Substitutions in an antibody Fv designed against KhpA

The target is the Lactococcus RNA-binding protein KhpA: MDLDVQELVLTIVKPLTTDPDSVKIDVVAGEEFTEFHLHVAEQDMGRVIGKQGRIIQAIRTLVYSVPVEGKKIRLLVDK

The starting Fv, numbered sequentially along each chain, is: VH: QVQLVQSGAEVKKPGASVKVSCKAFGYIILLLYIHWVRQAPGQGLEWVGWIKVDSGDTNYAQKFQGRVTMTRDTSISTAYMELSRLRSDDTAVYYCARWYIFLKLFSIWGQGTMVTVSS VL: DIQMTQSPSSVSASVGDRVTIACRASESISNSLNWYQQRPGKAPQLLIYAADKLLSGVPSRFSGSGSGTDFTLTINSLQPEDFATYYCQQGYSDSLTFGGGTKLEIK

Folding the sequences together gives this model.
């Protein structure tokens, strides 16, 4: 369920940020994927991505493990 | 799939107590809060309170303070709501529902438990 | 407690009609407003969260708008399955409250 994916992402990301109230997710239905577009405050972008993308890739590893029905999911970090 | 399954219907006399159970089945990524919401016949939805599953902390609507007790047994993934000193106007369907802390919404609801209070 | 006033209490409408349901909070709740549909004998089901975000799988004929104190649910081109009771619910405060409901009936 895409609500469980959103809640999980928010649970992980908000504690990593200096402005957790700016953390938002927009859900977009694509042809092949359900896309979760993560937005964070500009000052938090580097913290969420991490060196060489290591933080965002760890988050994706956890999030993509969620059993979902239907379309595959994709987590994107939007500027 | 995630489900909340509640105990069966109850018929009680005024002054008695009722204890309704709500058991969680399936994979629940973040089961942190269970809320109870009731609905009298032909009426709207009324929030009763919540229990935080890990700590047992509770918060009750002012109307029910002193009459409601919410508990849980984490070993069997079950939450409980007990309402005491029952009155005829406590006749309602009692729902449990999972609260999403960050999204601030109810998505998963139990099937409801009819509690009838009559003399 | 934050009072949620829902209007109208009932609506009689035909398939294909456009229906708008209003929900007013007694104080600002930002965008922390959800809409639920309830069919007779069933638990409520989420339609819209955060005032205007449509739950996946909910038809695009449903939409929500508003922020602060005034919110609306709109159903464009009613279908037979849309005849139900609709509730708004604020999640802003620790004491959650629901609107009184709007029963949508077939004309």
């Amino acid at each position: 369920m895409d609500l469980d994916v959103q809640e999980l992402v928010l649970t992980i990301v908000k504690p990593l940020t200096t402005d957790p109230d700016s953390v938002k997710i927009d859900v977009v239905a694509g042809e092949e994927f359900t896309e979760f577009h993560l937005h964070v405050a500009e000052q938090d972008m580097g913290r969420v991505i991490g060196k060489q993308g290591r933080i965002i890739q760890a988050i994706r590893t956890l999030v993509y493990s969620v059993p979902v029905e239907g379309k595959k999911i994709r987590l994107l970090v939007d500027k | 799939q995630v489900q909340l399954v509640q105990s069966g219907a109850e018929v009680k006399k005024p002054g008695a107590s009722v204890k309704v159970s709500c058991k969680a089945f399936g994979y629940i990524i973040l089961l942190l809060y269970i809320h109870w919401v009731r609905q009298a016949p032909g009426q709207g939805l009324e929030w009763v309170g919540w229990i935080k599953v890990d700590s047992g902390d509770t918060n009750y609507a002012q109307k029910f303070q002193g009459r409601v007790t919410m508990t849980r047994d984490t070993s069997i993934s079950t939450a409980y709501m007990e309402l005491s000193r029952l009155r005829s106007d406590d006749t309602a369907v009692y729902y449990c529902a999972r609260w999403y802390i960050f999204l601030k919404l109810f998505s998963i609801w139990g099937q409801g438990t009819m509690v009838t209070v009559s003399s | 407690d934050i009072q949620m006033t829902q209007s109208p209490s009932s609506v009689s409408a035909s398939v294909g009609d456009r229906v708008t349901i209003a929900c007013r909070a007694s104080e600002s709740i930002s965008n922390s407003l959800n809409w639920y549909q309830q069919r007779p004998g069933k638990a409520p089901q989420l339609l819209i969260y955060a005032a205007d975000k449509l739950l996946s799988g909910v038809p695009s004929r449903f939409s929500g708008s508003g922020s602060g104190t005034d919110f609306t649910l709109t159903i464009n081109s009613l279908q037979p399955e849309d005849f139900a009771t609709y509730y708004c619910q604020q999640g802003y405060s620790d004491s959650l409250t629901f609107g009184g409901g709007t029963k949508l009936e077939i004309k």

All structures and binding effects here are computed, and none has been tested experimentally.

Trial 1 makes heavy-chain L103H in the starting design, our first template. This CDR-H3 leucine lies against target L3, Q6 and L10, and its backbone hydrogen-bonds to target E7. The variant ranks far worse. It has no reliable modeled placement, probably because polar histidine suits the two target leucines poorly.

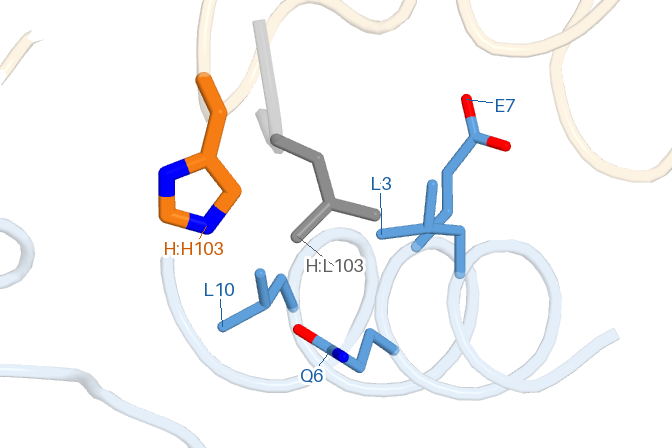
Heavy-chain L103H, with the old side chain gray, the new one orange, and target L3, Q6, E7 and L10 blue. Throughout, dashed lines are the polar contacts of just the one model drawn; a bond that most other predictions lack is treated as absent in the text.

Trial 2 combines heavy-chain F102A + light-chain S32Y. The phenylalanine touches target E7, L10, T11 and K14, while the serine has no consistent partner. The pair is expected to enhance affinity and becomes the template. Alanine keeps the L10 contact and a backbone hydrogen bond to E7, adding another to K14, and tyrosine grazes target D21. Either change could explain the gain.

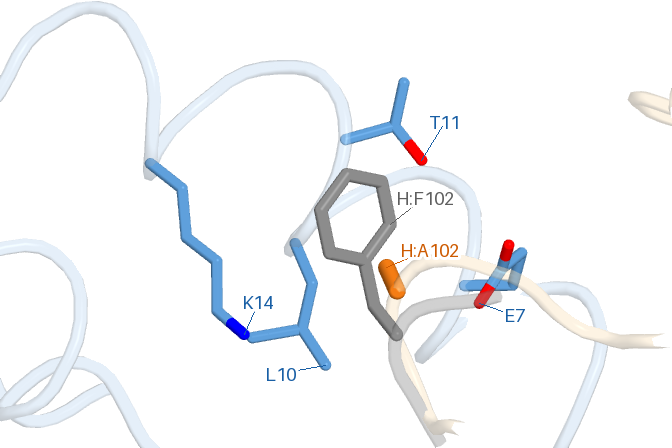
Heavy-chain F102A beside target E7, L10, T11 and K14.

Trial 3, heavy-chain R98Y, replaces the arginine that forms a salt bridge with target D4. This is expected to reduce affinity sharply. The binding geometry becomes uncertain, plausibly because neutral tyrosine cannot balance the aspartate's charge.

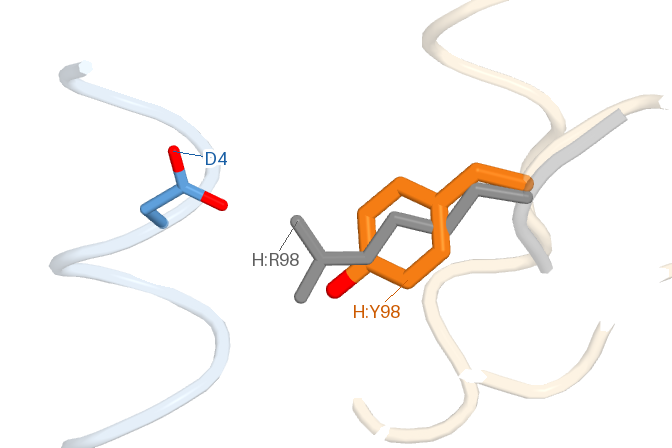
Heavy-chain R98Y overlaid on the template's pose, near target D4.

In trial 4, heavy-chain L105E + light-chain L55M changes two leucines that both contact target L3. The variant comes out far behind in the prediction, with no dependable pose. Burying glutamate against a leucine is the likelier problem, although methionine may contribute.

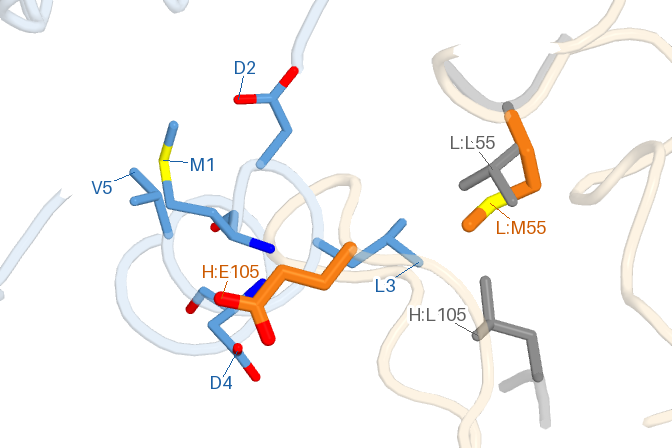
Heavy-chain L105E + light-chain L55M overlaid on the template's pose, along target M1 through V5.

Trial 5 is heavy-chain Y27I + light-chain Y49T. The first tyrosine rests on target P67; the second, a framework residue, touches target L3 and hydrogen-bonds to Q6. The result is a much poorer predicted binder that cannot be placed reliably. Shorter side chains may fail to reach these partners.

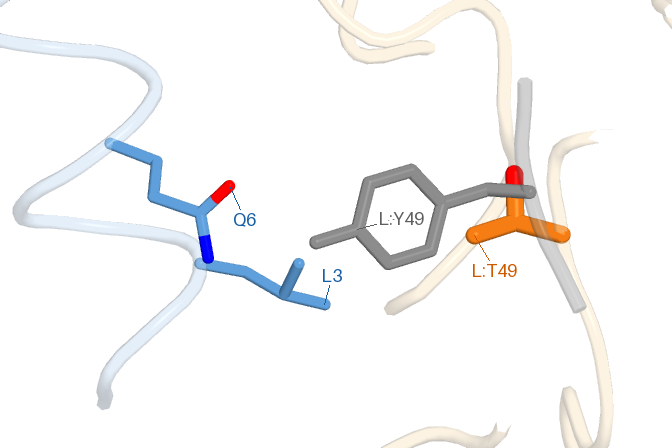
Light-chain Y49T beside target L3 and Q6.

Trial 6 makes heavy-chain A102F + light-chain S95P. The alanine touches target L10 and bonds through its backbone to E7 and K14, while the serine lacks a steady contact. The ranking is essentially unchanged, so the template stays. Phenylalanine regains its earlier packing but loses the K14 hydrogen bond, and proline finds no partner. The ring thus seems dispensable, hinting that light-chain Y32 supplied the earlier gain, though the proline clouds the comparison.

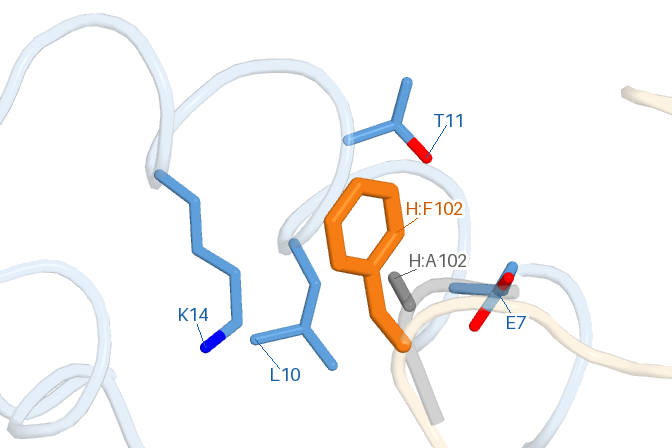
Heavy-chain A102F beside target E7, L10, T11 and K14.

Trial 7, heavy-chain L105Y + light-chain Y32H, alters the leucine against target L3 and the tyrosine grazing target D21. It ranks much worse, and its contacts are uncertain. Tyrosine may crowd L3, but the histidine's effect cannot be separated.

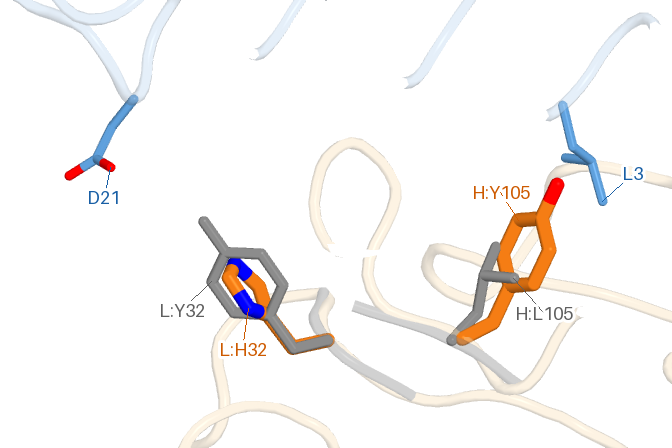
Heavy-chain L105Y + light-chain Y32H overlaid on the template's pose, with target L3 and D21.

Trial 8 pairs heavy-chain L30R + I101N. The CDR-H1 leucine nestles against target E7, L8 and T11, and the isoleucine's backbone bonds to E7. Together the substitutions are expected to hurt greatly. The antibody shifts, neither new residue holds a steady contact, and heavy-chain Y27 leaves target P67. Charged arginine may be unable to replace the leucine's close nonpolar fit.

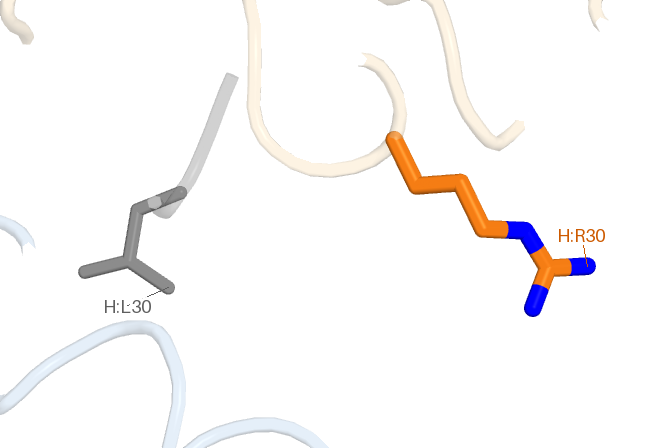
Heavy-chain L30R, with the template overlaid on the variant's pose and no target residue near enough to draw.

Trial 9 makes heavy-chain Y100A. The tyrosine spans target L3, D4 and E7 and hydrogen-bonds to D4. The variant comes out behind in the prediction. Alanine touches only E7, suggesting that the ring's reach and the hydrogen bond are useful.

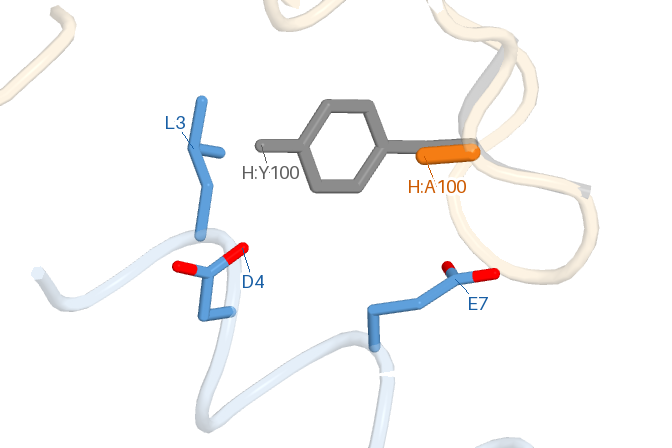
Heavy-chain Y100A beside target L3, D4 and E7.

Trial 10, heavy-chain L105F + light-chain Y49V, changes two neighbors of target L3, the tyrosine also bonding to target Q6. This is a far poorer predicted binder, with no trustworthy pose. Both replacements are hydrophobic, so that property alone seems insufficient: phenylalanine may be too bulky, and valine's side chain cannot hydrogen-bond.

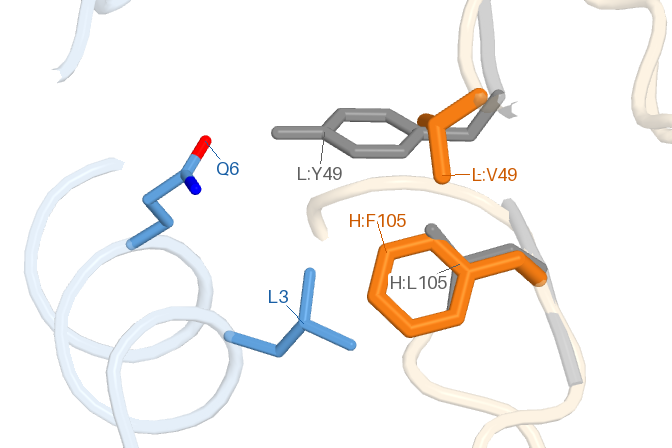
Heavy-chain L105F + light-chain Y49V overlaid on the template's pose, with target L3 and Q6.

Trial 11 makes heavy-chain Y100H + L105W. Both original residues touch target L3, and the tyrosine also engages D4 and E7. The pair is expected to reduce affinity greatly. No clear arrangement emerges; histidine may fall short of D4, or tryptophan may overfill the space beside L3.

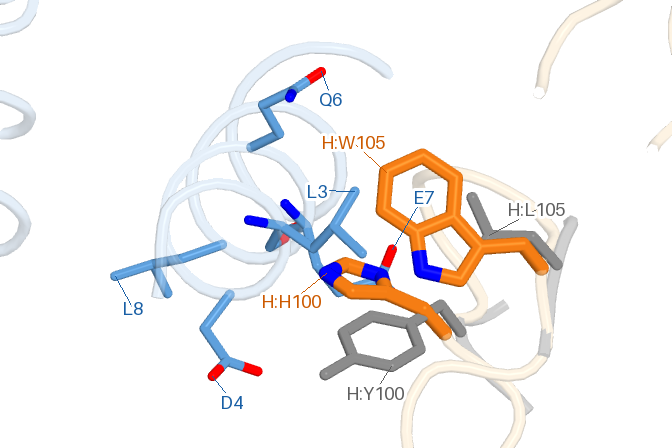
Heavy-chain Y100H + L105W overlaid on the template's pose, with target L3, D4, Q6, E7 and L8.

In trial 12, heavy-chain R98G + S107V replaces the arginine paired with target D4 and a serine that brushes target L3. It ranks far worse, and its placement is unresolved. Losing the salt bridge is a likely cause, as in trial 3, though valine could add to it.

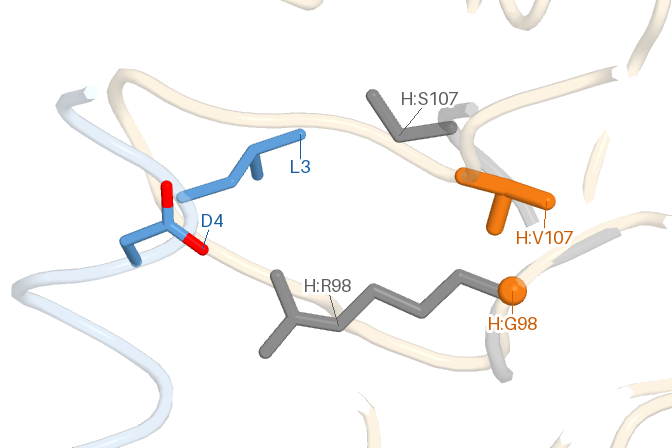
Heavy-chain R98G + S107V overlaid on the template's pose, with target L3 and D4.

Trial 13 is heavy-chain Y100V + light-chain Y49M. These tyrosines both contact target L3 and hydrogen-bond to target D4 and Q6, respectively. The prediction puts the variant far behind, without a reliable pose. Neither replacement offers a ring or hydroxyl, which may explain the loss.

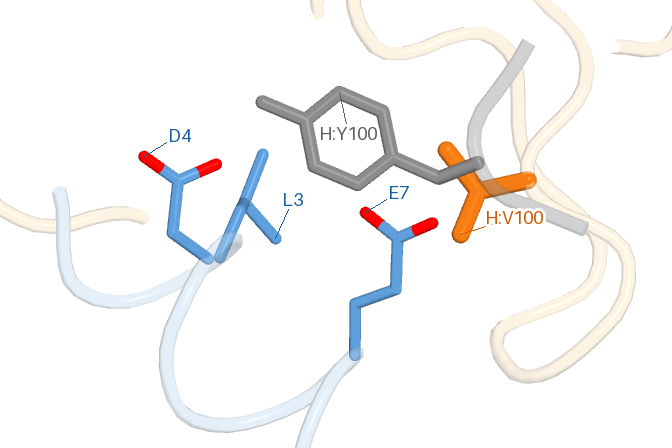
Heavy-chain Y100V beside target L3, D4 and E7.

Trial 14, heavy-chain I101E, changes a residue that bonds to target E7 through its backbone. The variant is a better predicted binder and becomes the template. Glutamate keeps that bond and adds no other, so the contacts do not explain the improvement.

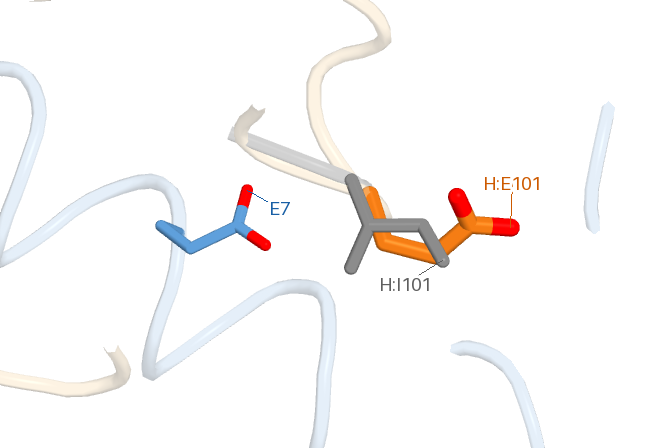
Heavy-chain I101E beside target E7.

Trial 15 combines heavy-chain L103K + light-chain L55Y. The first leucine contacts target L3, Q6, E7 and L10, and the second touches L3. The combination is expected to hurt severely and leaves the pose uncertain. Lysine, like histidine earlier, probably mismatches this nonpolar patch, and tyrosine might add crowding.

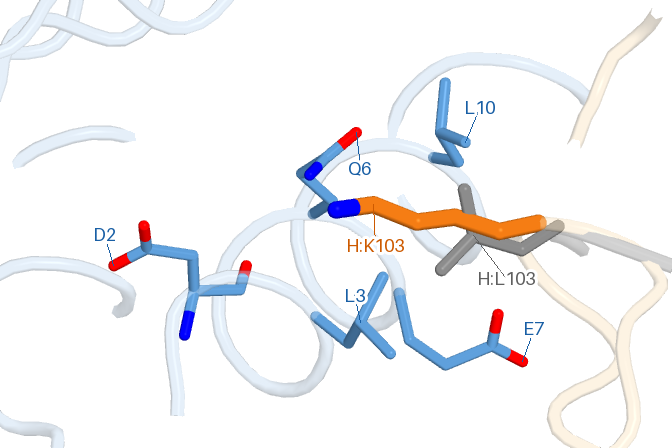
Heavy-chain L103K overlaid on the template's pose, with target D2, L3, Q6, E7 and L10.

Trial 16 makes heavy-chain D57E + S107G. The CDR-H2 aspartate has no lasting target contact, and the serine brushes target L3. The pair comes out ahead in the prediction and is carried forward. Contacts are unchanged and offer no explanation, although glycine might let CDR-H3 settle more comfortably.

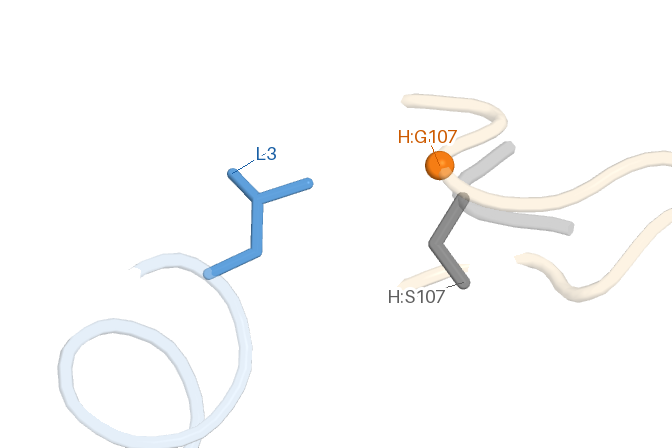
Heavy-chain S107G beside target L3.

Trial 17 is heavy-chain Y100V + light-chain K53L. The tyrosine covers target L3, D4 and E7, and the lysine forms a salt bridge with target D26. The variant ranks much worse. Valine reaches only E7, and leucine merely skims target I25 and D26. Heavy-chain R98 switches from D4 to E7, while heavy-chain Y27 and I29 lose target P67 and V66. Removing two polar anchors may loosen the wider interface.

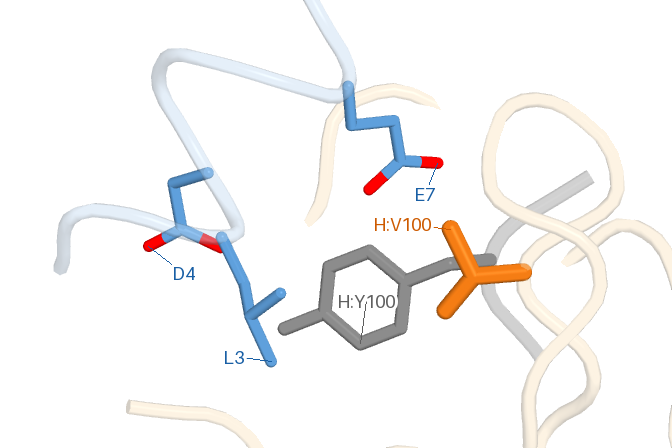
Heavy-chain Y100V with target L3, D4 and E7.

The best design, from trial 16, carries heavy-chain D57E + I101E + F102A + S107G and light-chain S32Y. It ranks far better than the start, and in its confidently modeled interface light-chain Y32 hydrogen-bonds to target D21.

Its sequence is: VH: QVQLVQSGAEVKKPGASVKVSCKAFGYIILLLYIHWVRQAPGQGLEWVGWIKVDSGETNYAQKFQGRVTMTRDTSISTAYMELSRLRSDDTAVYYCARWYEALKLFGIWGQGTMVTVSS VL: DIQMTQSPSSVSASVGDRVTIACRASESISNYLNWYQQRPGKAPQLLIYAADKLLSGVPSRFSGSGSGTDFTLTINSLQPEDFATYYCQQGYSDSLTFGGGTKLEIK

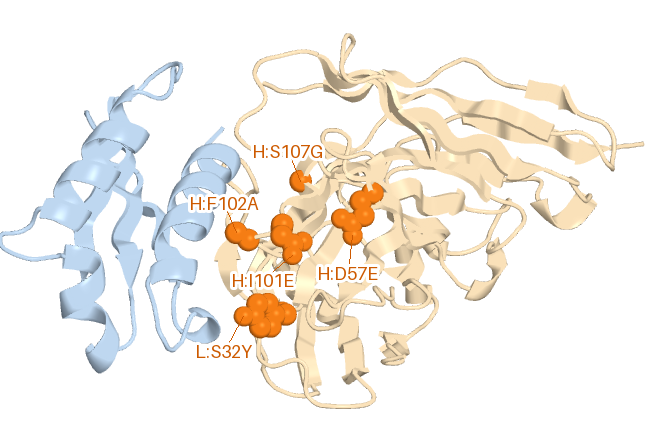
The final complex, with the target pale blue, the binder pale orange and side chains differing from the start as orange spheres.

The predictions favor a snug nonpolar surround for target L3 and L10, built from heavy-chain L103 and L105 and light-chain L55. Tyrosines at heavy-chain 100 and light-chain 49 add packing and hydrogen bonds to target D4 and Q6. Heavy-chain R98 and light-chain K53 supply positive charges opposite target D4 and D26, while heavy-chain Y27, I29 and L30 cover the hydrophobic surface around target L8, V66 and P67. Heavy-chain 101 to 103 hold target E7 through their backbone, with glutamate favored at 101 and alanine sufficient at 102.

The predictions disfavor polar residues at heavy-chain 103, losing the arginine at 98 and trimming the tyrosine at 100, each seen in a single substitution. Paired substitutions argue more tentatively against charged or aromatic residues at heavy-chain 105 and against replacing light-chain Y49.